Mutations in an antibody Fv modelled against ribosome-binding factor A

The starting design is an antibody Fv that sits across a helix and the following loop of bacterial ribosome-binding factor A. The heavy chain covers the helix and reaches into the loop, while the light chain lies mostly along the loop and extends to a second helix. All structures and effects described here are computed, and none has been checked by experiment. Residues are numbered sequentially along each chain, without an antibody numbering scheme.

Target: MESLRLKKIESTYKDTMTELLLTSVSDPFLHDVQITEIKISPDLHQARVYFYIADRTREREVLKGFRRSKGFLKKELSVRVQLRYVPDLDFFYDDQVEKNQKMDELFRQINHPK

Starting design: VH: QVQLQQSGAEVKKPGSSVKVSCKASGGTFSSNVISWVRQAPGQGLEWMGGIFPRLGHANYAQKFQGRVTITADESTSTAYMELSSLRSEDTAVYYCAQITRRTRGLGYWGKGTLVTVSS VL: SYVLTQPPSASGTPGQRVAISCSGSNSNIGFNLIHWYQQLPGAAPKLLIYSNNNRPSGVPDRFSGSNSGTSASLAISRLQSEDEADYYCAAIDHNLRGTVFGGGTKVTVL

The two are predicted to dock like this:
Amino acid sequence: MESLRLKKIESTYKDTMTELLLTSVSDPFLHDVQITEIKISPDLHQARVYFYIADRTREREVLKGFRRSKGFLKKELSVRVQLRYVPDLDFFYDDQVEKNQKMDELFRQINHPK
Amino acid sequence: QVQLQQSGAEVKKPGSSVKVSCKASGGTFSSNVISWVRQAPGQGLEWMGGIFPRLGHANYAQKFQGRVTITADESTSTAYMELSSLRSEDTAVYYCAQITRRTRGLGYWGKGTLVTVSS
Amino acid sequence: SYVLTQPPSASGTPGQRVAISCSGSNSNIGFNLIHWYQQLPGAAPKLLIYSNNNRPSGVPDRFSGSNSGTSASLAISRLQSEDEADYYCAAIDHNLRGTVFGGGTKVTVL
Repeated sequence: MESLRLKKIESTYKDTMTELLLTSVSDPFLHDVQITEIKISPDLHQARVYFYIADRTREREVLKGFRRSKGFLKKELSVRVQLRYVPDLDFFYDDQVEKNQKMDELFRQINHPK
Repeated sequence: QVQLQQSGAEVKKPGSSVKVSCKASGGTFSSNVISWVRQAPGQGLEWMGGIFPRLGHANYAQKFQGRVTITADESTSTAYMELSSLRSEDTAVYYCAQITRRTRGLGYWGKGTLVTVSS
Repeated sequence: SYVLTQPPSASGTPGQRVAISCSGSNSNIGFNLIHWYQQLPGAAPKLLIYSNNNRPSGVPDRFSGSNSGTSASLAISRLQSEDEADYYCAAIDHNLRGTVFGGGTKVTVL
């Protein structure tokens, strides 16, 4: 029950962050970034924001852009999502290859019909 | 590749309303922004507003606040712009355009819908 | 009437360089992410330069963008007859909370 509520909050944060990046964030280092997943702690104080860019050599540049934009993003999230707490944001590259390999590994380990 | 197909030209009387549609094909609709930009004859581009369909969040230029309504239907991948209380100066070509994620610019444009307001 | 200011016209002969200015403020150009659009006669606008100085695929390298402070510039080097068009700058304005366009510059190739 609480985990379903947290997942709805995470989905809303992901969609809101995507909207902000498309409409409001002007940092040039963030021009091509995509938010893939947001994980929020149960006490709503911490959020792990996962992102993807096609050219991973720009990862450090993108992280600088996020650090510069963090205050703006937190402010806009507080206004738009209407939660009492705005979690502190930490940004991480989403390694799609490793996620895909882990999912393939999990499917190989399962012997039951799907 | 996204394609944006707009509804056809319209002739309207002053005081009436017009609703222009913009159907997207290819790419993602719900998690991108559709913007509306108009251009009066011989004039420049004027941003009217935009919508993020998944959240239903519309944003409007102050000049049009109160007269424009922008909506989206995720099931048909269609955005709509309705402009009310039409005046002769609203005669323009109305474009829809979609933000391209990799550029943050309006990378895909419809062909435009001519709306003529005449008495 | 337009938040971003562009000269109404610019001209050059084939092979020359033409530059188009775009003046704004700290609430728009000062944040960076300036886009340029080309509009050929009778056509919809087309994204020409994005995020200050980047070209979409298919845009020739004779088009370049730059910015400093609250001003931006589009340069067209090796001007060609097909470059005759209207050019618009655009940015997000954080006070108006939306996109703002310049008034447009008509480029004539003499």

On the first helix, heavy-chain F52 lies across target D15, T18, E19 and L22. Its CDR-H2 neighbours add to this patch: R54 forms a salt bridge with target D15, L55 rests beside it, and H57 hydrogen-bonds to target E19. Heavy-chain V33, R101 and R104 gather around target L22, with R104 also bonding to the target backbone. Light-chain F31, N32, L33, Y50 and S51 line the target loop at S26, P28 and H31, and light-chain H94 hydrogen-bonds to target S26 and the backbone of S24. On the second helix, light-chain R97 pairs with target E76 but lies near the like charge of target R80. Each mutant is compared with the parent, meaning the best design up to that point.

The first mutant carries heavy-chain L55->H in CDR-H2, where the leucine touches target D15 and T16. Computed binding is about unchanged, and the starting design remains the parent. Histidine keeps the contact with D15 but not T16. Elsewhere, heavy-chain R101 gains a salt bridge and a backbone hydrogen bond with target D32, while heavy-chain R104 lets go of target L21, so gains and losses may offset each other.

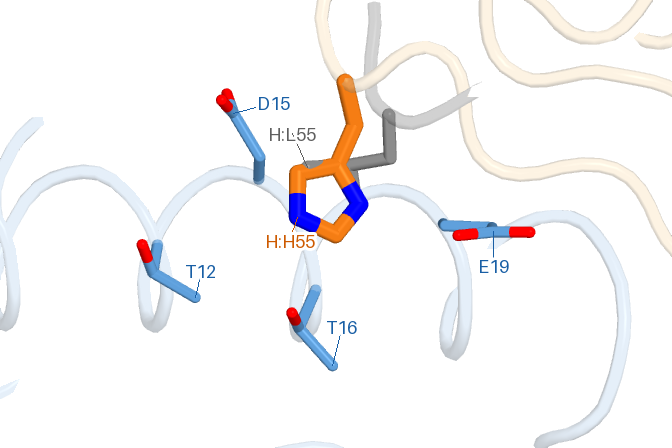
Heavy-chain L55->H, with the old side chain in gray, the new one in orange, and target T12, D15, T16 and E19 in blue. Dashes in these pictures mark polar contacts in a single prediction; the discussion ignores those that don't recur across predictions.

Heavy-chain L55->P replaces the same leucine beside target D15 and T16 with proline. This mutant is predicted to bind much more weakly and is dropped. It has no reliable modelled placement on the target, so its contacts cannot be read. Proline restricts the backbone and lacks an amide hydrogen, which may distort the loop that also carries heavy-chain F52, R54 and H57.

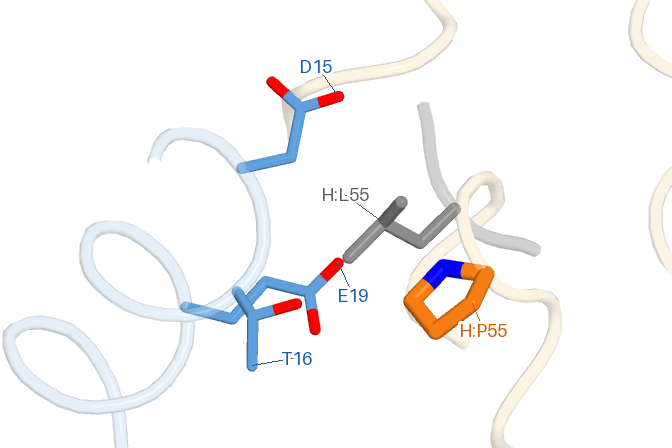
Heavy-chain L55->P beside target D15, T16 and E19.

In CDR-L1, light-chain F31->Y adds a hydroxyl to a ring that rests on target S26. Predicted binding holds steady, and the parent is kept. Tyrosine meets S26 as phenylalanine does, and its hydroxyl appears to find no partner.

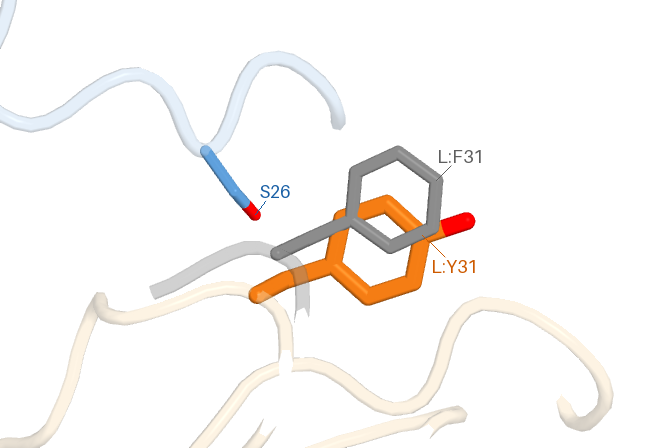
Light-chain F31->Y next to target S26.

Heavy-chain R104->N shortens a CDR-H3 residue that hydrogen-bonds to the backbone of target L21 and L30 and lies against L21, L22 and H31. Computed binding goes down, so arginine stays. Asparagine retains the bond to L30 but gives up the other contacts, and light-chain Y50 and S51 lose touch with target H31. It seems too short to span the helix end and the loop together.

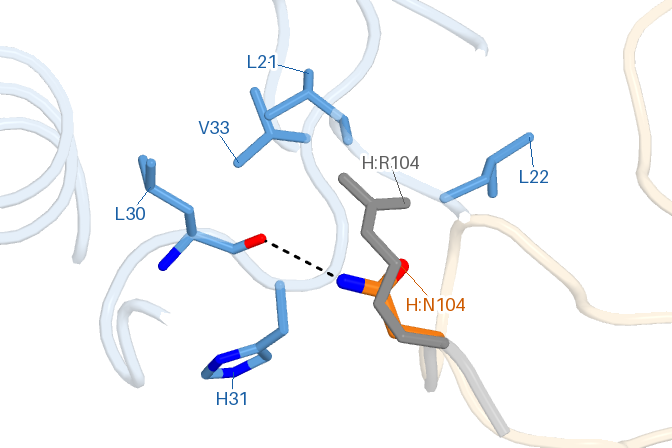
Heavy-chain R104->N among target L21, L22, L30, H31 and V33.

Light-chain N52->T alters a CDR-L2 residue that only grazes target P28. The mutation makes little difference to predicted binding and is not retained. Threonine has no consistent contact with the target, suggesting that this position is peripheral.

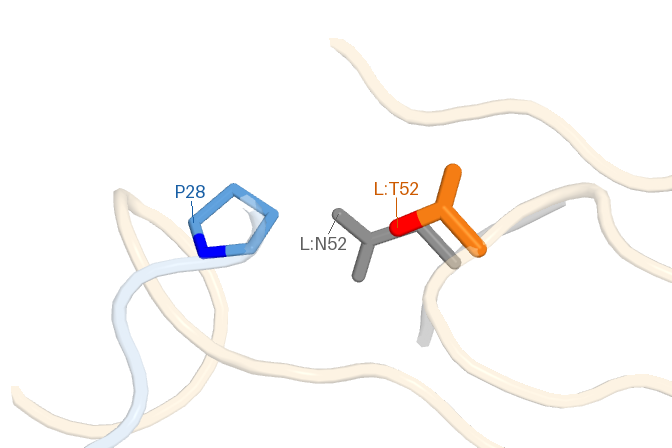
Light-chain N52->T near target P28.

Heavy-chain R54->K exchanges one positive residue for another in CDR-H2, where arginine lies against target D15 and forms a salt bridge with it. The mutation is predicted to boost binding, and this mutant becomes the parent. Lysine makes the same contact and salt bridge, so the contacts do not explain the gain. Its smaller charged group may simply fit more easily beside the aspartate.

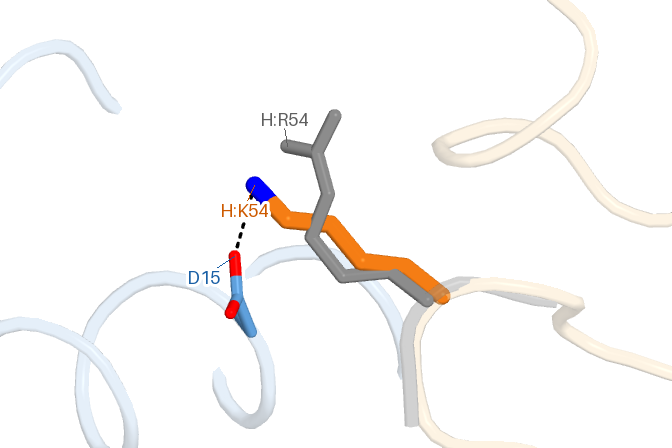
Heavy-chain R54->K beside target D15.

Heavy-chain R104->P puts proline into CDR-H3. In the new parent, the arginine bonds to the backbone of target V33 as well as L21 and L30, and still rests on L21, L22 and H31. Computed binding goes down sharply, and the mutant is discarded. Proline cannot donate hydrogen bonds and only brushes target H31. Heavy-chain R101 takes over the bonds to target L21 and L30, apparently without making up the loss, and heavy-chain I99 separates from target L22.

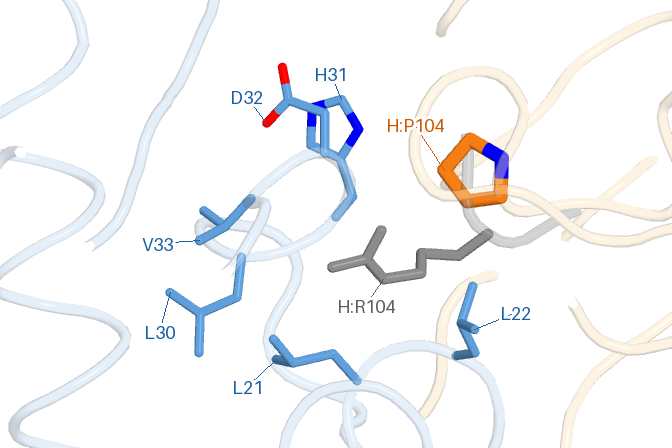
Heavy-chain R104->P with target L21, L22, L30, H31, D32 and V33.

Heavy-chain L55->I moves the branch point of a side chain that now touches only target D15. The mutant is predicted to bind far more weakly, and leucine stays. Isoleucine still reaches D15, but heavy-chain F52 and R104 both lose contact with target L22, and R104 trades its backbone partner at target V33 for V25. Since histidine is tolerated here while proline and isoleucine are not, crowding close to the backbone may shift how CDR-H2 sits on the helix.

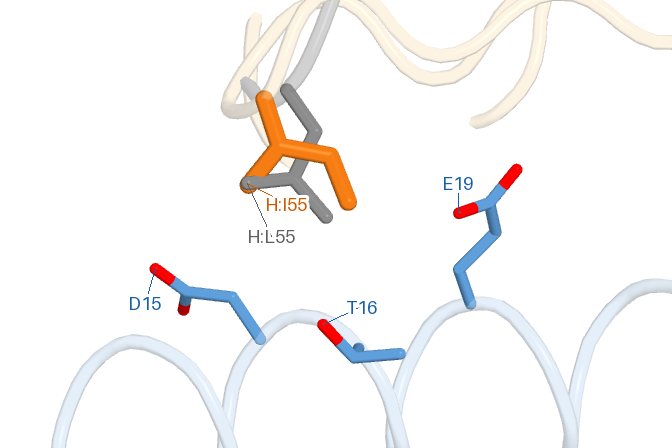
Heavy-chain L55->I beside target D15, T16 and E19.

Light-chain F31->K replaces the CDR-L1 ring with a flexible, charged chain. In this parent, the phenylalanine hydrogen-bonds to target S26 through its own backbone. Computed binding stays about level, and the parent stands. Lysine makes the same backbone bond, which probably explains why the side chain matters little.

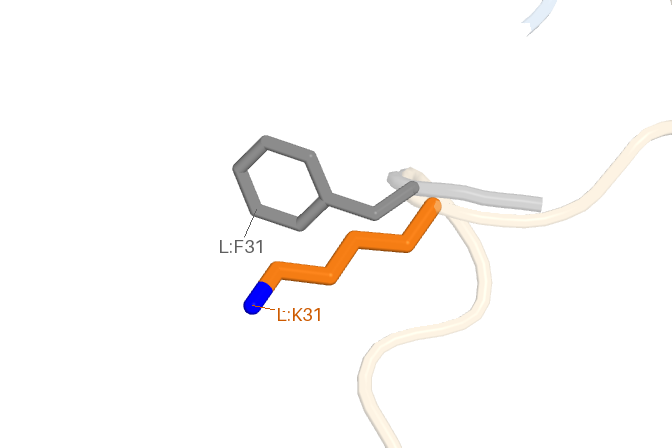
Light-chain F31->K, with no target residue close enough to be drawn.

Heavy-chain H57->I changes the CDR-H2 histidine that rests against target E19 and hydrogen-bonds to it. The mutation is predicted to diminish binding greatly and is set aside. Isoleucine loses E19 and makes only a glancing contact with target R80. A hydrocarbon side chain cannot bond to a carboxylate, so the likely cost is leaving the glutamate without its polar partner.

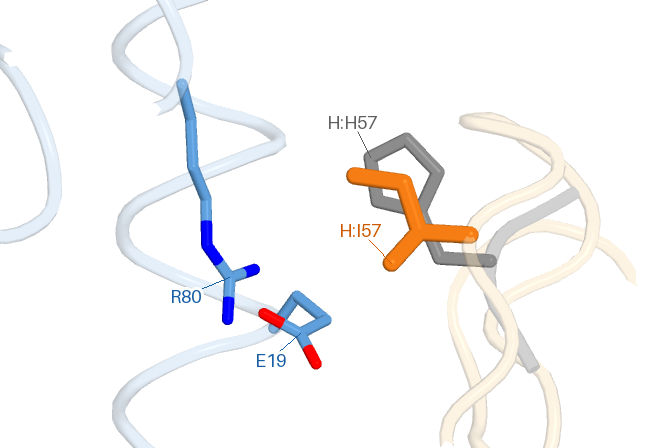
Heavy-chain H57->I with target E19 and R80.

A double mutant combines heavy-chain V33->A, at a CDR-H1 contact with target L22, and light-chain F31->Y, at the backbone bond to target S26. Computed binding goes down steeply, and neither mutation is kept. Alanine only skims target L22 and T23, and tyrosine does the same at target S26 and P28. The tyrosine alone is neutral in the starting design, which casts suspicion on the lost hydrophobic bulk of valine, although alanine is not tested separately.

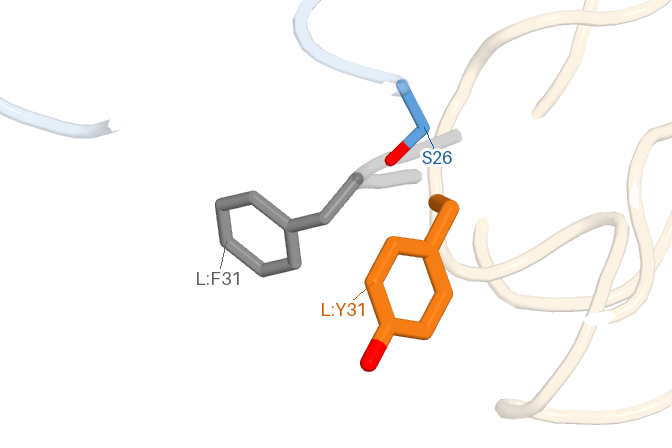
Light-chain F31->Y from the double mutant, beside target S26.

Heavy-chain R104->L is paired with light-chain N52->L. The arginine bonds to the backbone of target L21, L30 and V33, whereas the asparagine hardly reaches target P28. This mutant is predicted to bind much more weakly, leaving the parent in place. Heavy-chain L104 keeps contact with target L22 and H31 but loses the hydrogen bonds, and light-chain L52 makes no lasting contact. The missing bonds are a plausible cause, in line with the other replacements of heavy-chain R104, but the two mutations cannot be separated here.

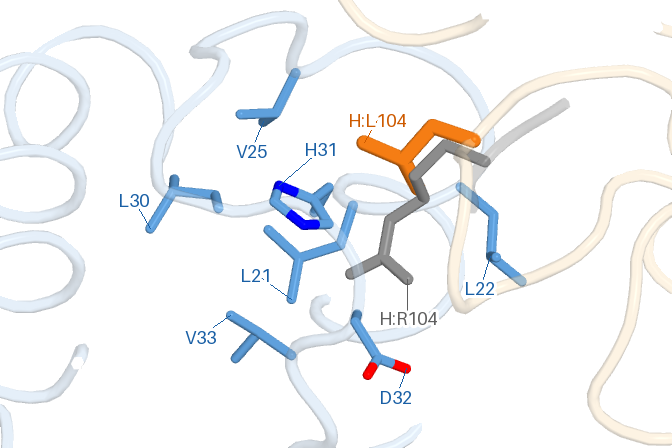
Heavy-chain R104->L among target L21, L22, V25, L30, H31, D32 and V33.

Heavy-chain F52->L removes the ring spanning target D15, T18, E19 and L22, while light-chain N52->R adds a charge at the marginal contact with target P28. Together they are predicted to diminish binding severely, and both are dropped. The complex is too uncertain for new contacts to be assigned. Leucine may cover too little of the helix, though a penalty from the long arginine cannot be excluded.

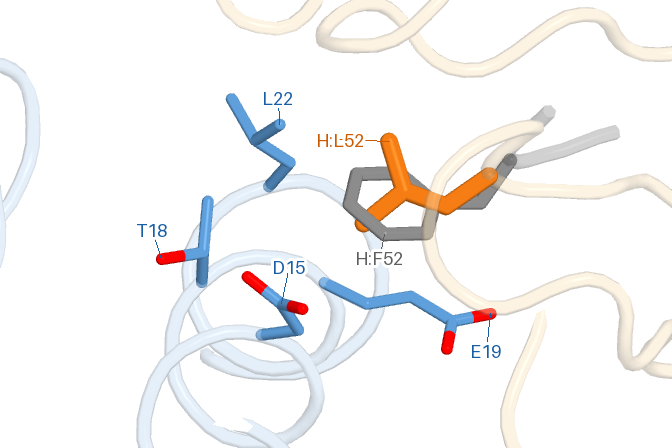
Heavy-chain F52->L with target D15, T18, E19 and L22.

Light-chain L33->I reshapes a CDR-L1 residue that lies against target S26 and P28. Computed binding goes down by a wide margin, so leucine is retained. Isoleucine keeps both contacts and adds target D27, leaving the loss unexplained by contacts alone. Branching next to the backbone may strain the local fit.

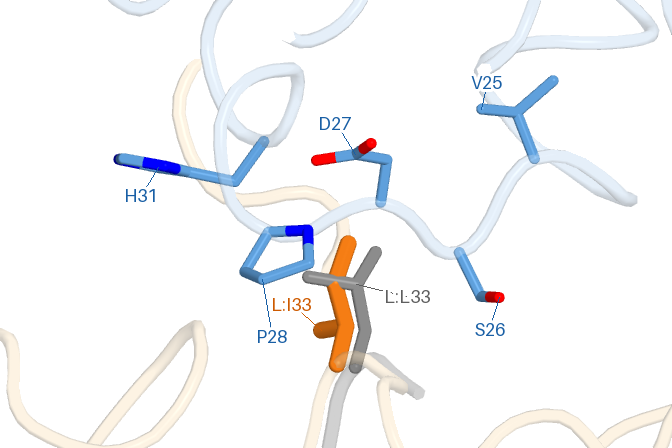
Light-chain L33->I along target V25, S26, D27, P28 and H31.

Heavy-chain R101->F, at a CDR-H3 contact with target L22, is combined with light-chain F31->K, at the backbone bond to target S26. The mutant is predicted to bind more tightly, and both mutations are carried forward. The new phenylalanine lies against target V33 and Q34, while the lysine preserves the bond to S26. Because light-chain F31->K alone is neutral in the same parent, the gain most likely comes from heavy-chain F101. Its ring plausibly suits the nonpolar surface of the valine and the stem of the glutamine.

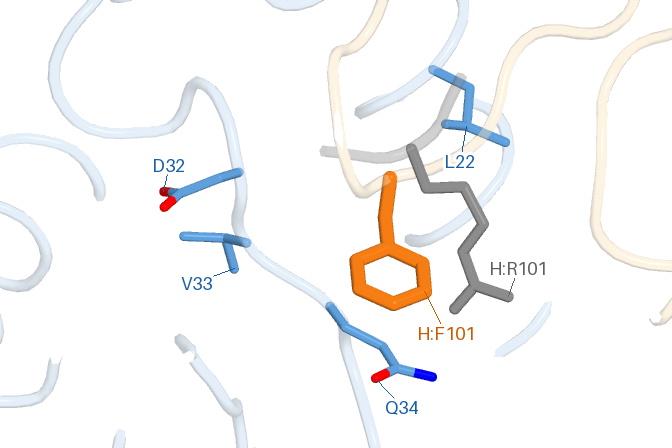
Heavy-chain R101->F with target L22, D32, V33 and Q34.

The best design overall carries heavy-chain R54->K and R101->F together with light-chain F31->K. It is predicted to bind far more tightly than the starting design, and its interface is modelled with confidence.

Final design: VH: QVQLQQSGAEVKKPGSSVKVSCKASGGTFSSNVISWVRQAPGQGLEWMGGIFPKLGHANYAQKFQGRVTITADESTSTAYMELSSLRSEDTAVYYCAQITFRTRGLGYWGKGTLVTVSS VL: SYVLTQPPSASGTPGQRVAISCSGSNSNIGKNLIHWYQQLPGAAPKLLIYSNNNRPSGVPDRFSGSNSGTSASLAISRLQSEDEADYYCAAIDHNLRGTVFGGGTKVTVL

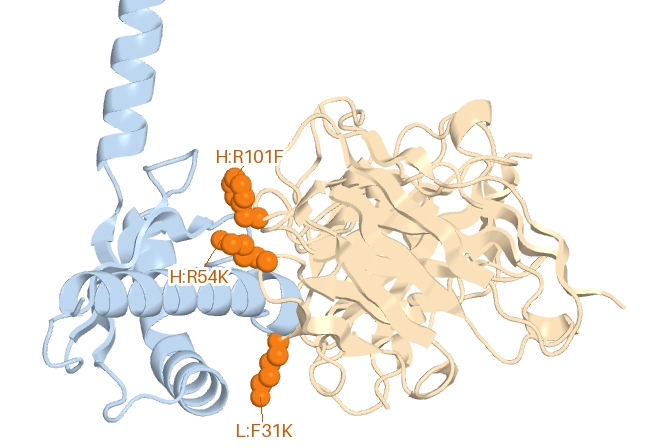
The final complex, with the target in pale blue, the Fv in pale orange, and the side chains that differ from the start as orange spheres.

The predictions favor a binder that surrounds target L22 with nonpolar surface and gives the nearby acidic residues polar partners. Heavy-chain V33, F52 and I99 provide the hydrophobic cover, heavy-chain H57 hydrogen-bonds to target E19, and lysine is preferred to arginine at heavy-chain 54, opposite target D15. Heavy-chain 104 is best served by arginine, which has both the reach and the donors to engage the target backbone, and an aromatic ring at heavy-chain 101 appears to extend the interface usefully to target V33 and Q34. Along the target loop, leucine is favored at light-chain 33. Light-chain H94 and R97 also supply polar contacts, although no mutant tests them, and light-chain 31 accepts aromatic residues or lysine.

The predictions disfavor proline at heavy-chain 55 or 104, nonpolar replacements for hydrogen-bonding side chains and, less certainly, smaller residues at heavy-chain 33 and 52. They also disfavor isoleucine for leucine at heavy-chain 55 and light-chain 33, where the shape of the side chain appears to matter even when its size and chemistry stay the same.